The binder, a nanobody, covered a helical surface on a DUF1798 domain-containing protein from Peribacillus deserti. Acidic side chains lined one part of this surface, beside a patch of leucine, alanine and phenylalanine edged with polar residues.

Target sequence: MENRRNRLIQSTEELLELTDQIETIFNQVKEDKQERDFFEEVRPFAEAAKTLTDQWMELALEYVREENPKHIYKEQIEQAGELISTCSVQAFFPSTSLKRFKNQLQSIRYTLQAILLHIKDR

Starting nanobody: QVQLVESGGGLVQAEGSLRLSCLVSGDAFGYIFMGWYRQAPGKQREFVARINLFGKIRYADSVRGRFTISKDNSKKTLYLQMGSLQPEDTAVYYCRLIADGDYWGQGTQVTVSS

Backbone model:
Amino acid sequence: MENRRNRLIQSTEELLELTDQIETIFNQVKEDKQERDFFEEVRPFAEAAKTLTDQWMELALEYVREENPKHIYKEQIEQAGELISTCSVQAFFPSTSLKRFKNQLQSIRYTLQAILLHIKDR
Amino acid sequence: QVQLVESGGGLVQAEGSLRLSCLVSGDAFGYIFMGWYRQAPGKQREFVARINLFGKIRYADSVRGRFTISKDNSKKTLYLQMGSLQPEDTAVYYCRLIADGDYWGQGTQVTVSS
């Protein structure tokens, strides 16, 4: 349905914005090397990220099931959701590996951009 | 408890301007973004504009160059300055906050007459 595709586009773009925000947090934390308060900053941010990710996951999994898009699989959707949850916490710790974290963000962005490409190319 | 209250809607002639306000009461944590969405009769709610924790702003293509989102943290208020209004901008406009929850206001009606 056109309405479901539009909601998925909007939700996917919101997750791309979230991913950029996670990277910005990571860069700031790496620069100042100060751990953030878990209960006042980390946990609430992770919960907010989960809210957006769950909304997206529902729409994206429905899209895959009902429209069977070429080269987009359920496992990629689920992995992106798990990585967003992981990164939303890891970004707040100065000890988080730079290389590993950047690779995780790249994997998230790849999946999100692939979805946008397939929906909009219709 | 977090509440979002929109105001500033009304009737305006085409090419006119209007400023919407969204007052945030209560404490929300884990702020990701605030934004404006709109819903015309019989249509699905659509994105208009958002501003994230770091001040990065995004607009829907249909409003870019005509609308300006901003926020005043001291007043806990989000704004949408709407210029060059057209009949197609007629909708109920909703304020949204994504934080430790997904919060929505009650909406404010904007009607643009030709």

All structures and effects described here came from computational prediction, and none was confirmed by experiment. Residues are numbered sequentially along each chain, without an antibody numbering scheme. Each mutant of the binder was built on, and compared with, the best design so far, called the template.

## Mutant 1: positions 29, 33 and 50

Phe29Gly, Phe33Tyr and Arg50Gly together lowered predicted affinity sharply. In the template, CDR1 residues Phe29 and Phe33 had rested on the target's Pro44 and Glu14, while Arg50 in CDR2 grazed its Glu13, Glu14 and Glu17. The mutant could not be placed reliably, and no single mutation could be blamed.

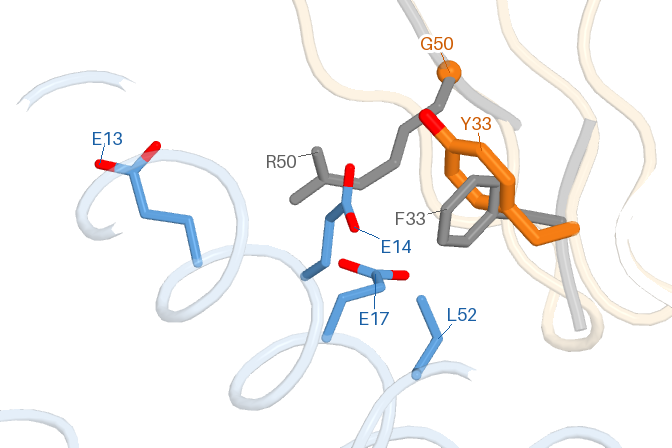
Arg50Gly and Phe33Tyr, laid onto the template's pose near target Glu13, Glu14, Glu17 and Leu52, with old side chains gray, new ones orange and target residues blue. The close-ups each come from a single predicted structure, whose polar contacts are dashed; only those that persist from model to model count as bonds in the text.

## Mutant 2: position 98

With Ile98Val in CDR3, the modelled interface improved. Isoleucine had packed against the target's Leu52, which the shorter valine only brushed, and binder Arg58 gained a salt bridge to target Glu13. The smaller side chain may have let the binder settle differently. This mutant became the template.

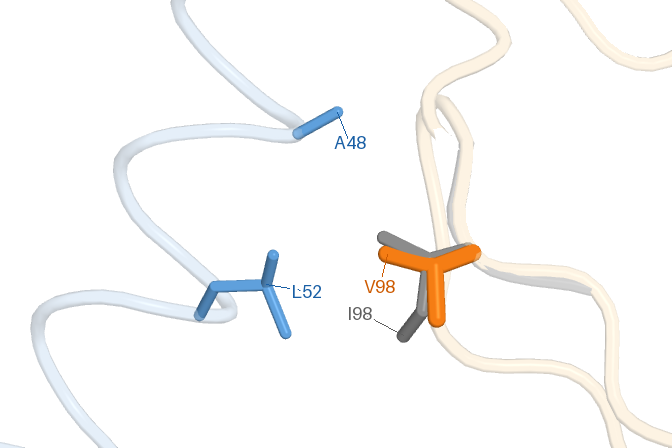
Ile98Val beside target Ala48 and Leu52.

## Mutant 3: positions 33 and 58

The pair Phe33Ile and Arg58Lys was predicted to strengthen binding greatly. Ile33 kept the contact with target Glu14 and added one with target Leu52, a natural partner for an aliphatic side chain. Lys58 in CDR2 preserved the salt bridge to target Glu13. Elsewhere, binder Arg50 paired with target Glu14, and binder Leu53 gained packing on target Phe45 and a backbone hydrogen bond to target Gln21. Both mutations were carried forward, their separate shares unknown.

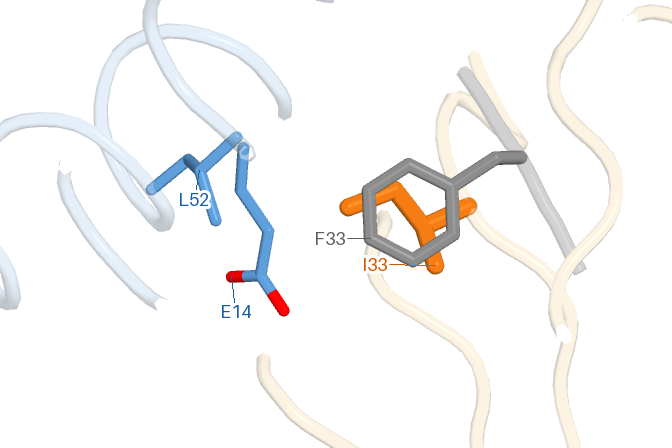
Phe33Ile beside target Glu14 and Leu52.

## Mutant 4: position 53

Predicted affinity fell with Leu53Asn in CDR2. The small polar asparagine gave up the packing on target Phe45 and the backbone hydrogen bond to target Gln21. Binder Ile32, Val98 and Asp100 also lost contacts, which apparently outweighed a new salt bridge from binder Arg50 to target Glu13.

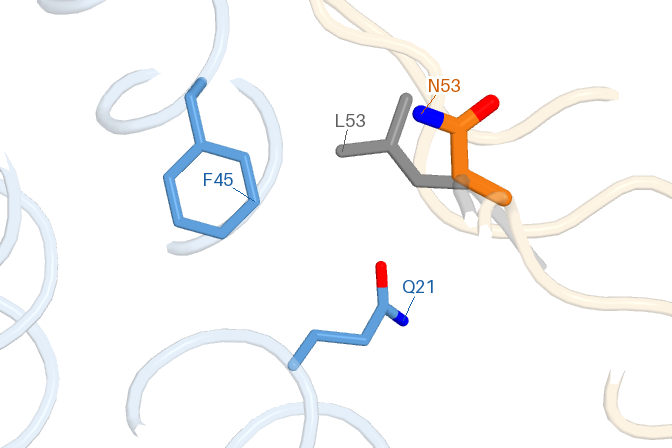
Leu53Asn beside target Gln21 and Phe45.

## Mutant 5: position 54

Phe54Leu, also in CDR2, had a negative predicted effect. The ring had spanned the target's Gln21, Thr24 and Ile25, whereas leucine no longer reached Ile25. Backbone hydrogen bonds from binder residues 32 and 53 to target Gln21 vanished too, suggesting that the ring helped seat both loops.

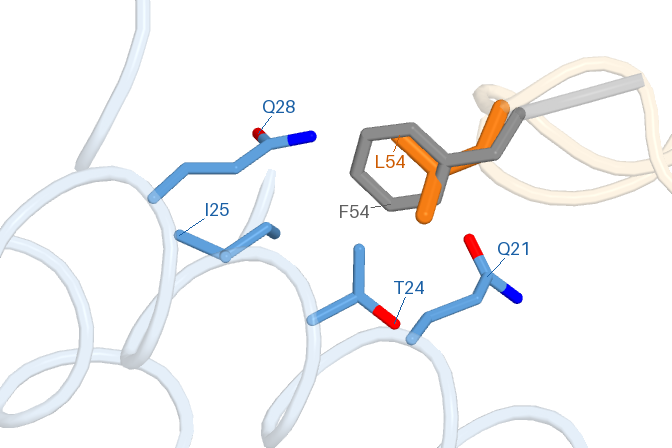
Phe54Leu beside target Gln21, Thr24, Ile25 and Gln28.

## Mutant 6: positions 53 and 101

The modelled interface deteriorated badly under Leu53Phe and Gly101Asp. Although hydrophobic, Phe53 lost leucine's packing on target Phe45, along with the backbone bond to target Gln21. In CDR3, Asp101 lost glycine's backbone hydrogen bond to target Thr51. Either the bulkier ring or a less flexible loop could have been responsible.

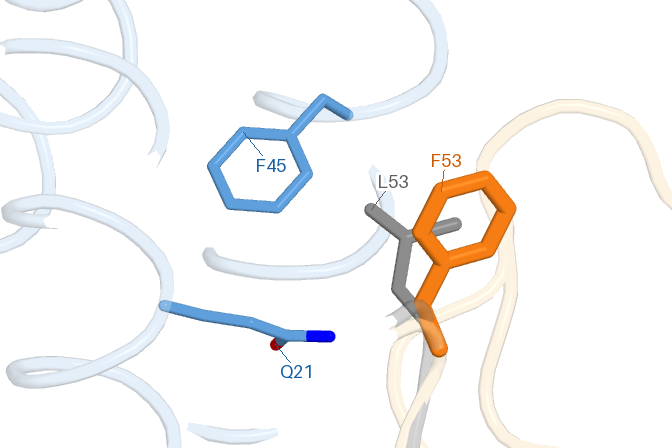
Leu53Phe beside target Gln21 and Phe45.

## Mutant 7: positions 54 and 101

Phe54Val with Gly101Ser was predicted to weaken binding. Valine, seemingly too short to replace the ring, made only a glancing contact with target Gln21, and Ser101 lost the backbone bond to target Thr51. Binder residues 32, 52 and 53 also lost interactions with that glutamine.

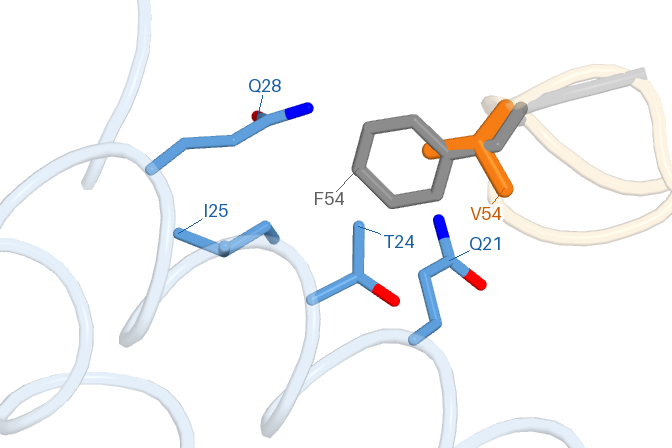
Phe54Val beside target Gln21, Thr24, Ile25 and Gln28.

## Mutant 8: positions 32, 33 and 96

For Ile32Leu, Ile33Lys and Arg96Lys combined, the predicted effect was strongly negative. No dependable pose emerged. The two isoleucines had covered the target's Phe45, Ala48, Leu52 and Glu14, and Arg96 in CDR3 had formed a salt bridge with that glutamate. A charge beside the target's leucine may have been costly, but the three effects could not be separated.

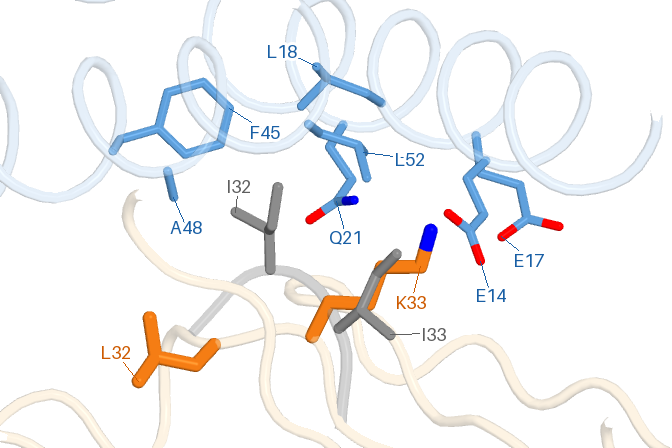
Ile32Leu and Ile33Lys, laid onto the template's pose near target Glu14, Glu17, Leu18, Gln21, Phe45, Ala48 and Leu52.

## Mutant 9: position 29

Phe29Pro lowered predicted affinity. In this template the phenylalanine lay against the target's Glu41, Phe45 and Phe92, while the compact proline packed only on its Pro44. The lost aromatic packing was a plausible cause, as was the loss of binder Leu53's backbone bond to target Gln21.

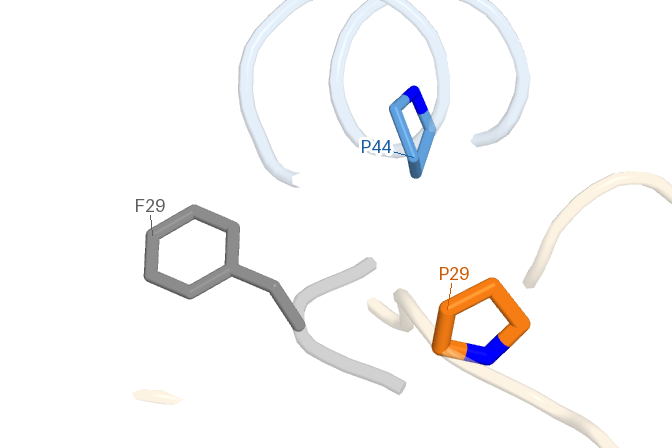
Phe29Pro beside target Pro44, with the old binder laid onto the new pose.

## Mutant 10: position 96

Predicted affinity dropped steeply with Arg96Ile. Isoleucine could not replace the salt bridge to target Glu14, and the mutant had no well-defined placement. Because this mutation stood alone, it implicated the arginine directly, most likely as a partner for the acidic surface.

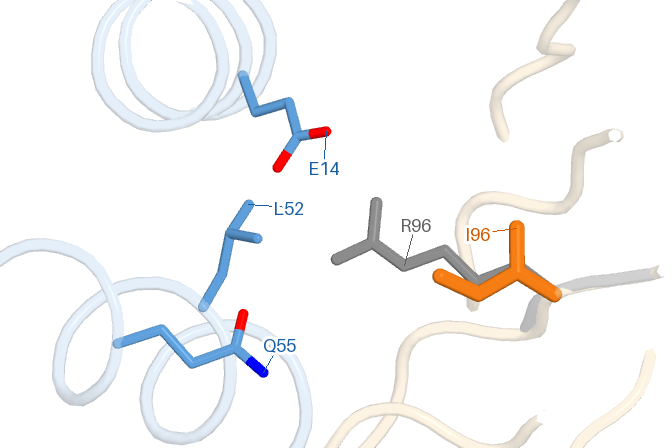
Arg96Ile, laid onto the template's pose near target Glu14, Leu52 and Gln55.

## Mutant 11: position 32

Ile32His was predicted to weaken binding severely. Isoleucine had sat against the target's Phe45, Ala48 and Leu52, its backbone bonded to target Gln21. Histidine held no consistent contact, and neighbouring Ile33 lost its packing as well. A polar ring seemed ill suited to this hydrophobic patch.

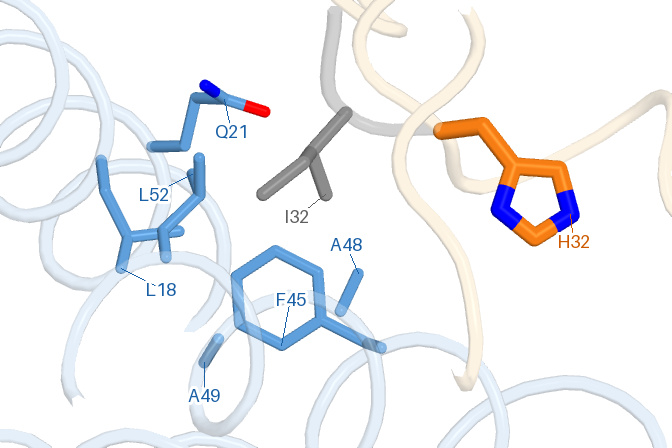
Ile32His beside target Leu18, Gln21, Phe45, Ala48, Ala49 and Leu52.

## Mutant 12: position 102

After Asp102Ser in CDR3, the modelled interface deteriorated markedly. Serine still hydrogen-bonded to target Gln55 but no longer packed against it. Despite new contacts elsewhere, binder Ile32 and Ile33 lost target Leu52, and binder Arg50 lost its salt bridge to target Glu14. The aspartate may have helped set the binder's angle.

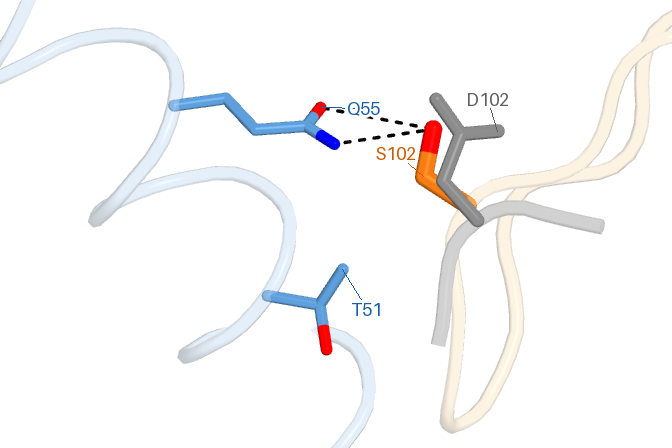
Asp102Ser beside target Thr51 and Gln55.

## Mutant 13: positions 32 and 58

Ile32Tyr and Lys58Leu brought a large fall in predicted affinity. The binder shifted, leaving Tyr32 on the target's Pro44, away from the patch that isoleucine had occupied. Leu58 touched target Glu17 but had no charge to pair with target Glu13. Both the added bulk and the missing salt bridge could have contributed.

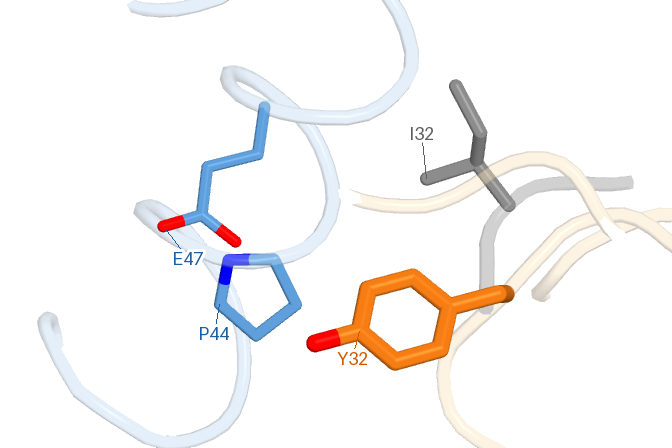
Ile32Tyr beside target Pro44 and Glu47, with the old binder laid onto the new pose.

## Mutant 14: positions 29 and 100

Phe29Ser with Asp100Ser left predicted affinity about unchanged. Ser29 gave up the aromatic packing and merely skimmed target Pro44. In CDR3, Ser100 kept the backbone bond to target Thr51 while removing a negative charge near target Glu47. A loss and a gain may have cancelled, and the template was retained.

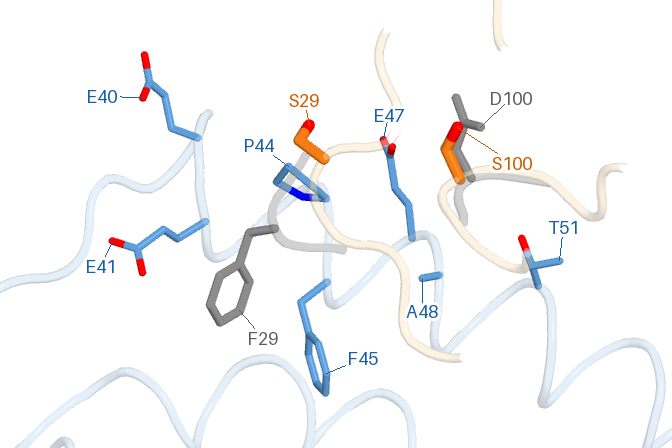
Asp100Ser and Phe29Ser near target Glu40, Glu41, Pro44, Phe45, Glu47, Ala48 and Thr51.

## Mutant 15: positions 54 and 96

The predicted effect of Phe54Tyr plus Arg96Asn was heavily negative. The model found no trustworthy pose. Neutral asparagine could not form arginine's salt bridge with target Glu14, which might alone have explained the result. Whether tyrosine could replace phenylalanine against target Gln21, Thr24 and Ile25 remained open.

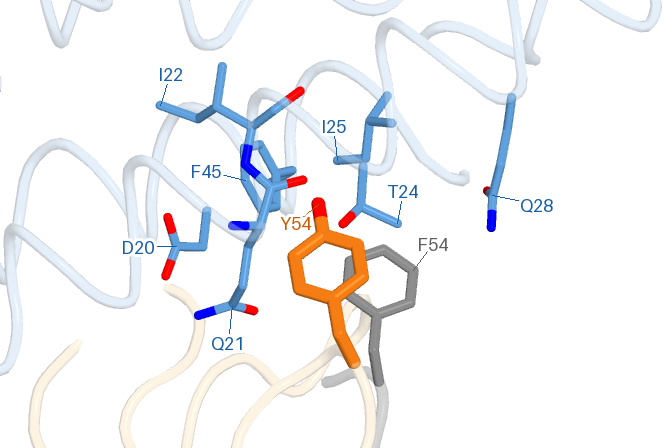
Phe54Tyr, laid onto the template's pose near target Asp20, Gln21, Ile22, Thr24, Ile25, Gln28 and Phe45.

## Mutant 16: positions 29, 53 and 100

Phe29Pro, Leu53Arg and Asp100Ser together raised predicted affinity. Pro29 traded the aromatic contacts for target Pro44, and Arg53 only grazed target Gln21 and Phe45, where leucine had made firmer contact. Ser100 again kept the backbone bond to target Thr51 without the repulsion from target Glu47. Since Phe29Pro alone had been unfavorable, the other mutations apparently compensated. Charge relief was a plausible reason, but neither was tested alone, and Arg53's contacts explained no gain. All three were kept.

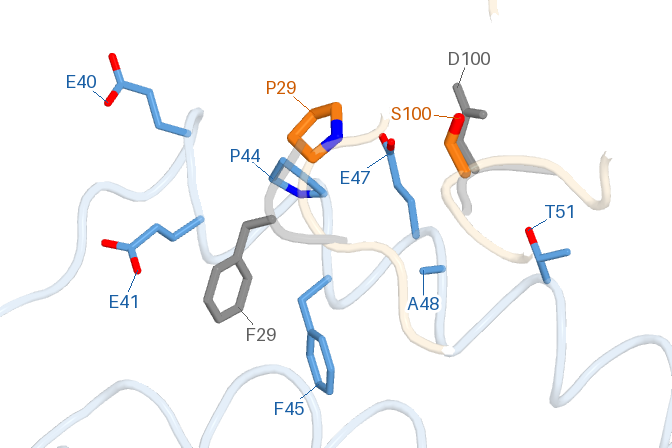
Phe29Pro and Asp100Ser near target Glu40, Glu41, Pro44, Phe45, Glu47, Ala48 and Thr51.

## What the predictions favored

Mutant 16 was the best design overall, with a confidently modelled interface and a predicted affinity far above the start. It carried Phe29Pro, Phe33Ile, Leu53Arg, Arg58Lys, Ile98Val and Asp100Ser.

Final nanobody: QVQLVESGGGLVQAEGSLRLSCLVSGDAPGYIIMGWYRQAPGKQREFVARINRFGKIKYADSVRGRFTISKDNSKKTLYLQMGSLQPEDTAVYYCRLVASGDYWGQGTQVTVSS

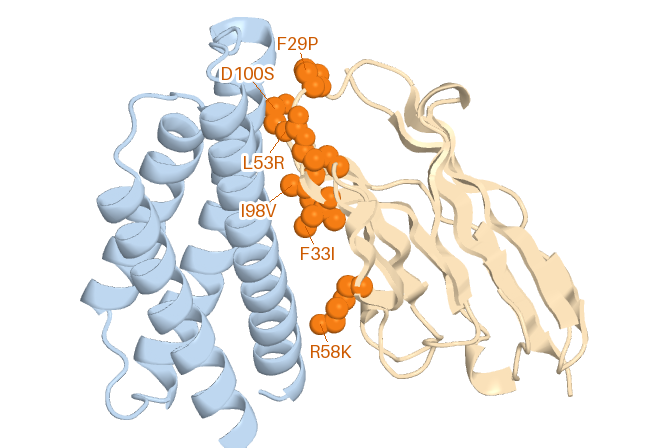
The final complex, with the target pale blue, the binder pale orange and side chains that differ from the start as orange spheres.

The predictions favored aliphatic side chains on the target's hydrophobic patch: binder Ile32 against Leu18, Phe45, Ala48 and Leu52, with Ile33 and the small Val98 also meeting Leu52. Binder Phe54 supplied a broad ring across the target's Gln21, Thr24 and Ile25.

The target's acidic residues were best met by positive charge. Glu14 paired with binder Arg96 and Arg50, Glu17 with Arg50, Glu13 with Lys58, and Asp20 with Lys56. At the polar edge, the models favored binder Asp102 against target Gln55 and, less certainly, a neutral residue at binder position 100, near target Glu47.

Changes to avoid included a polar ring at binder position 32, a smaller side chain at 54, loss of arginine at 96 and serine at 102. Replacing Gly101 was suspect, though never tested alone, while the outcomes at binder positions 29 and 53 varied with the substitution and the accompanying mutations.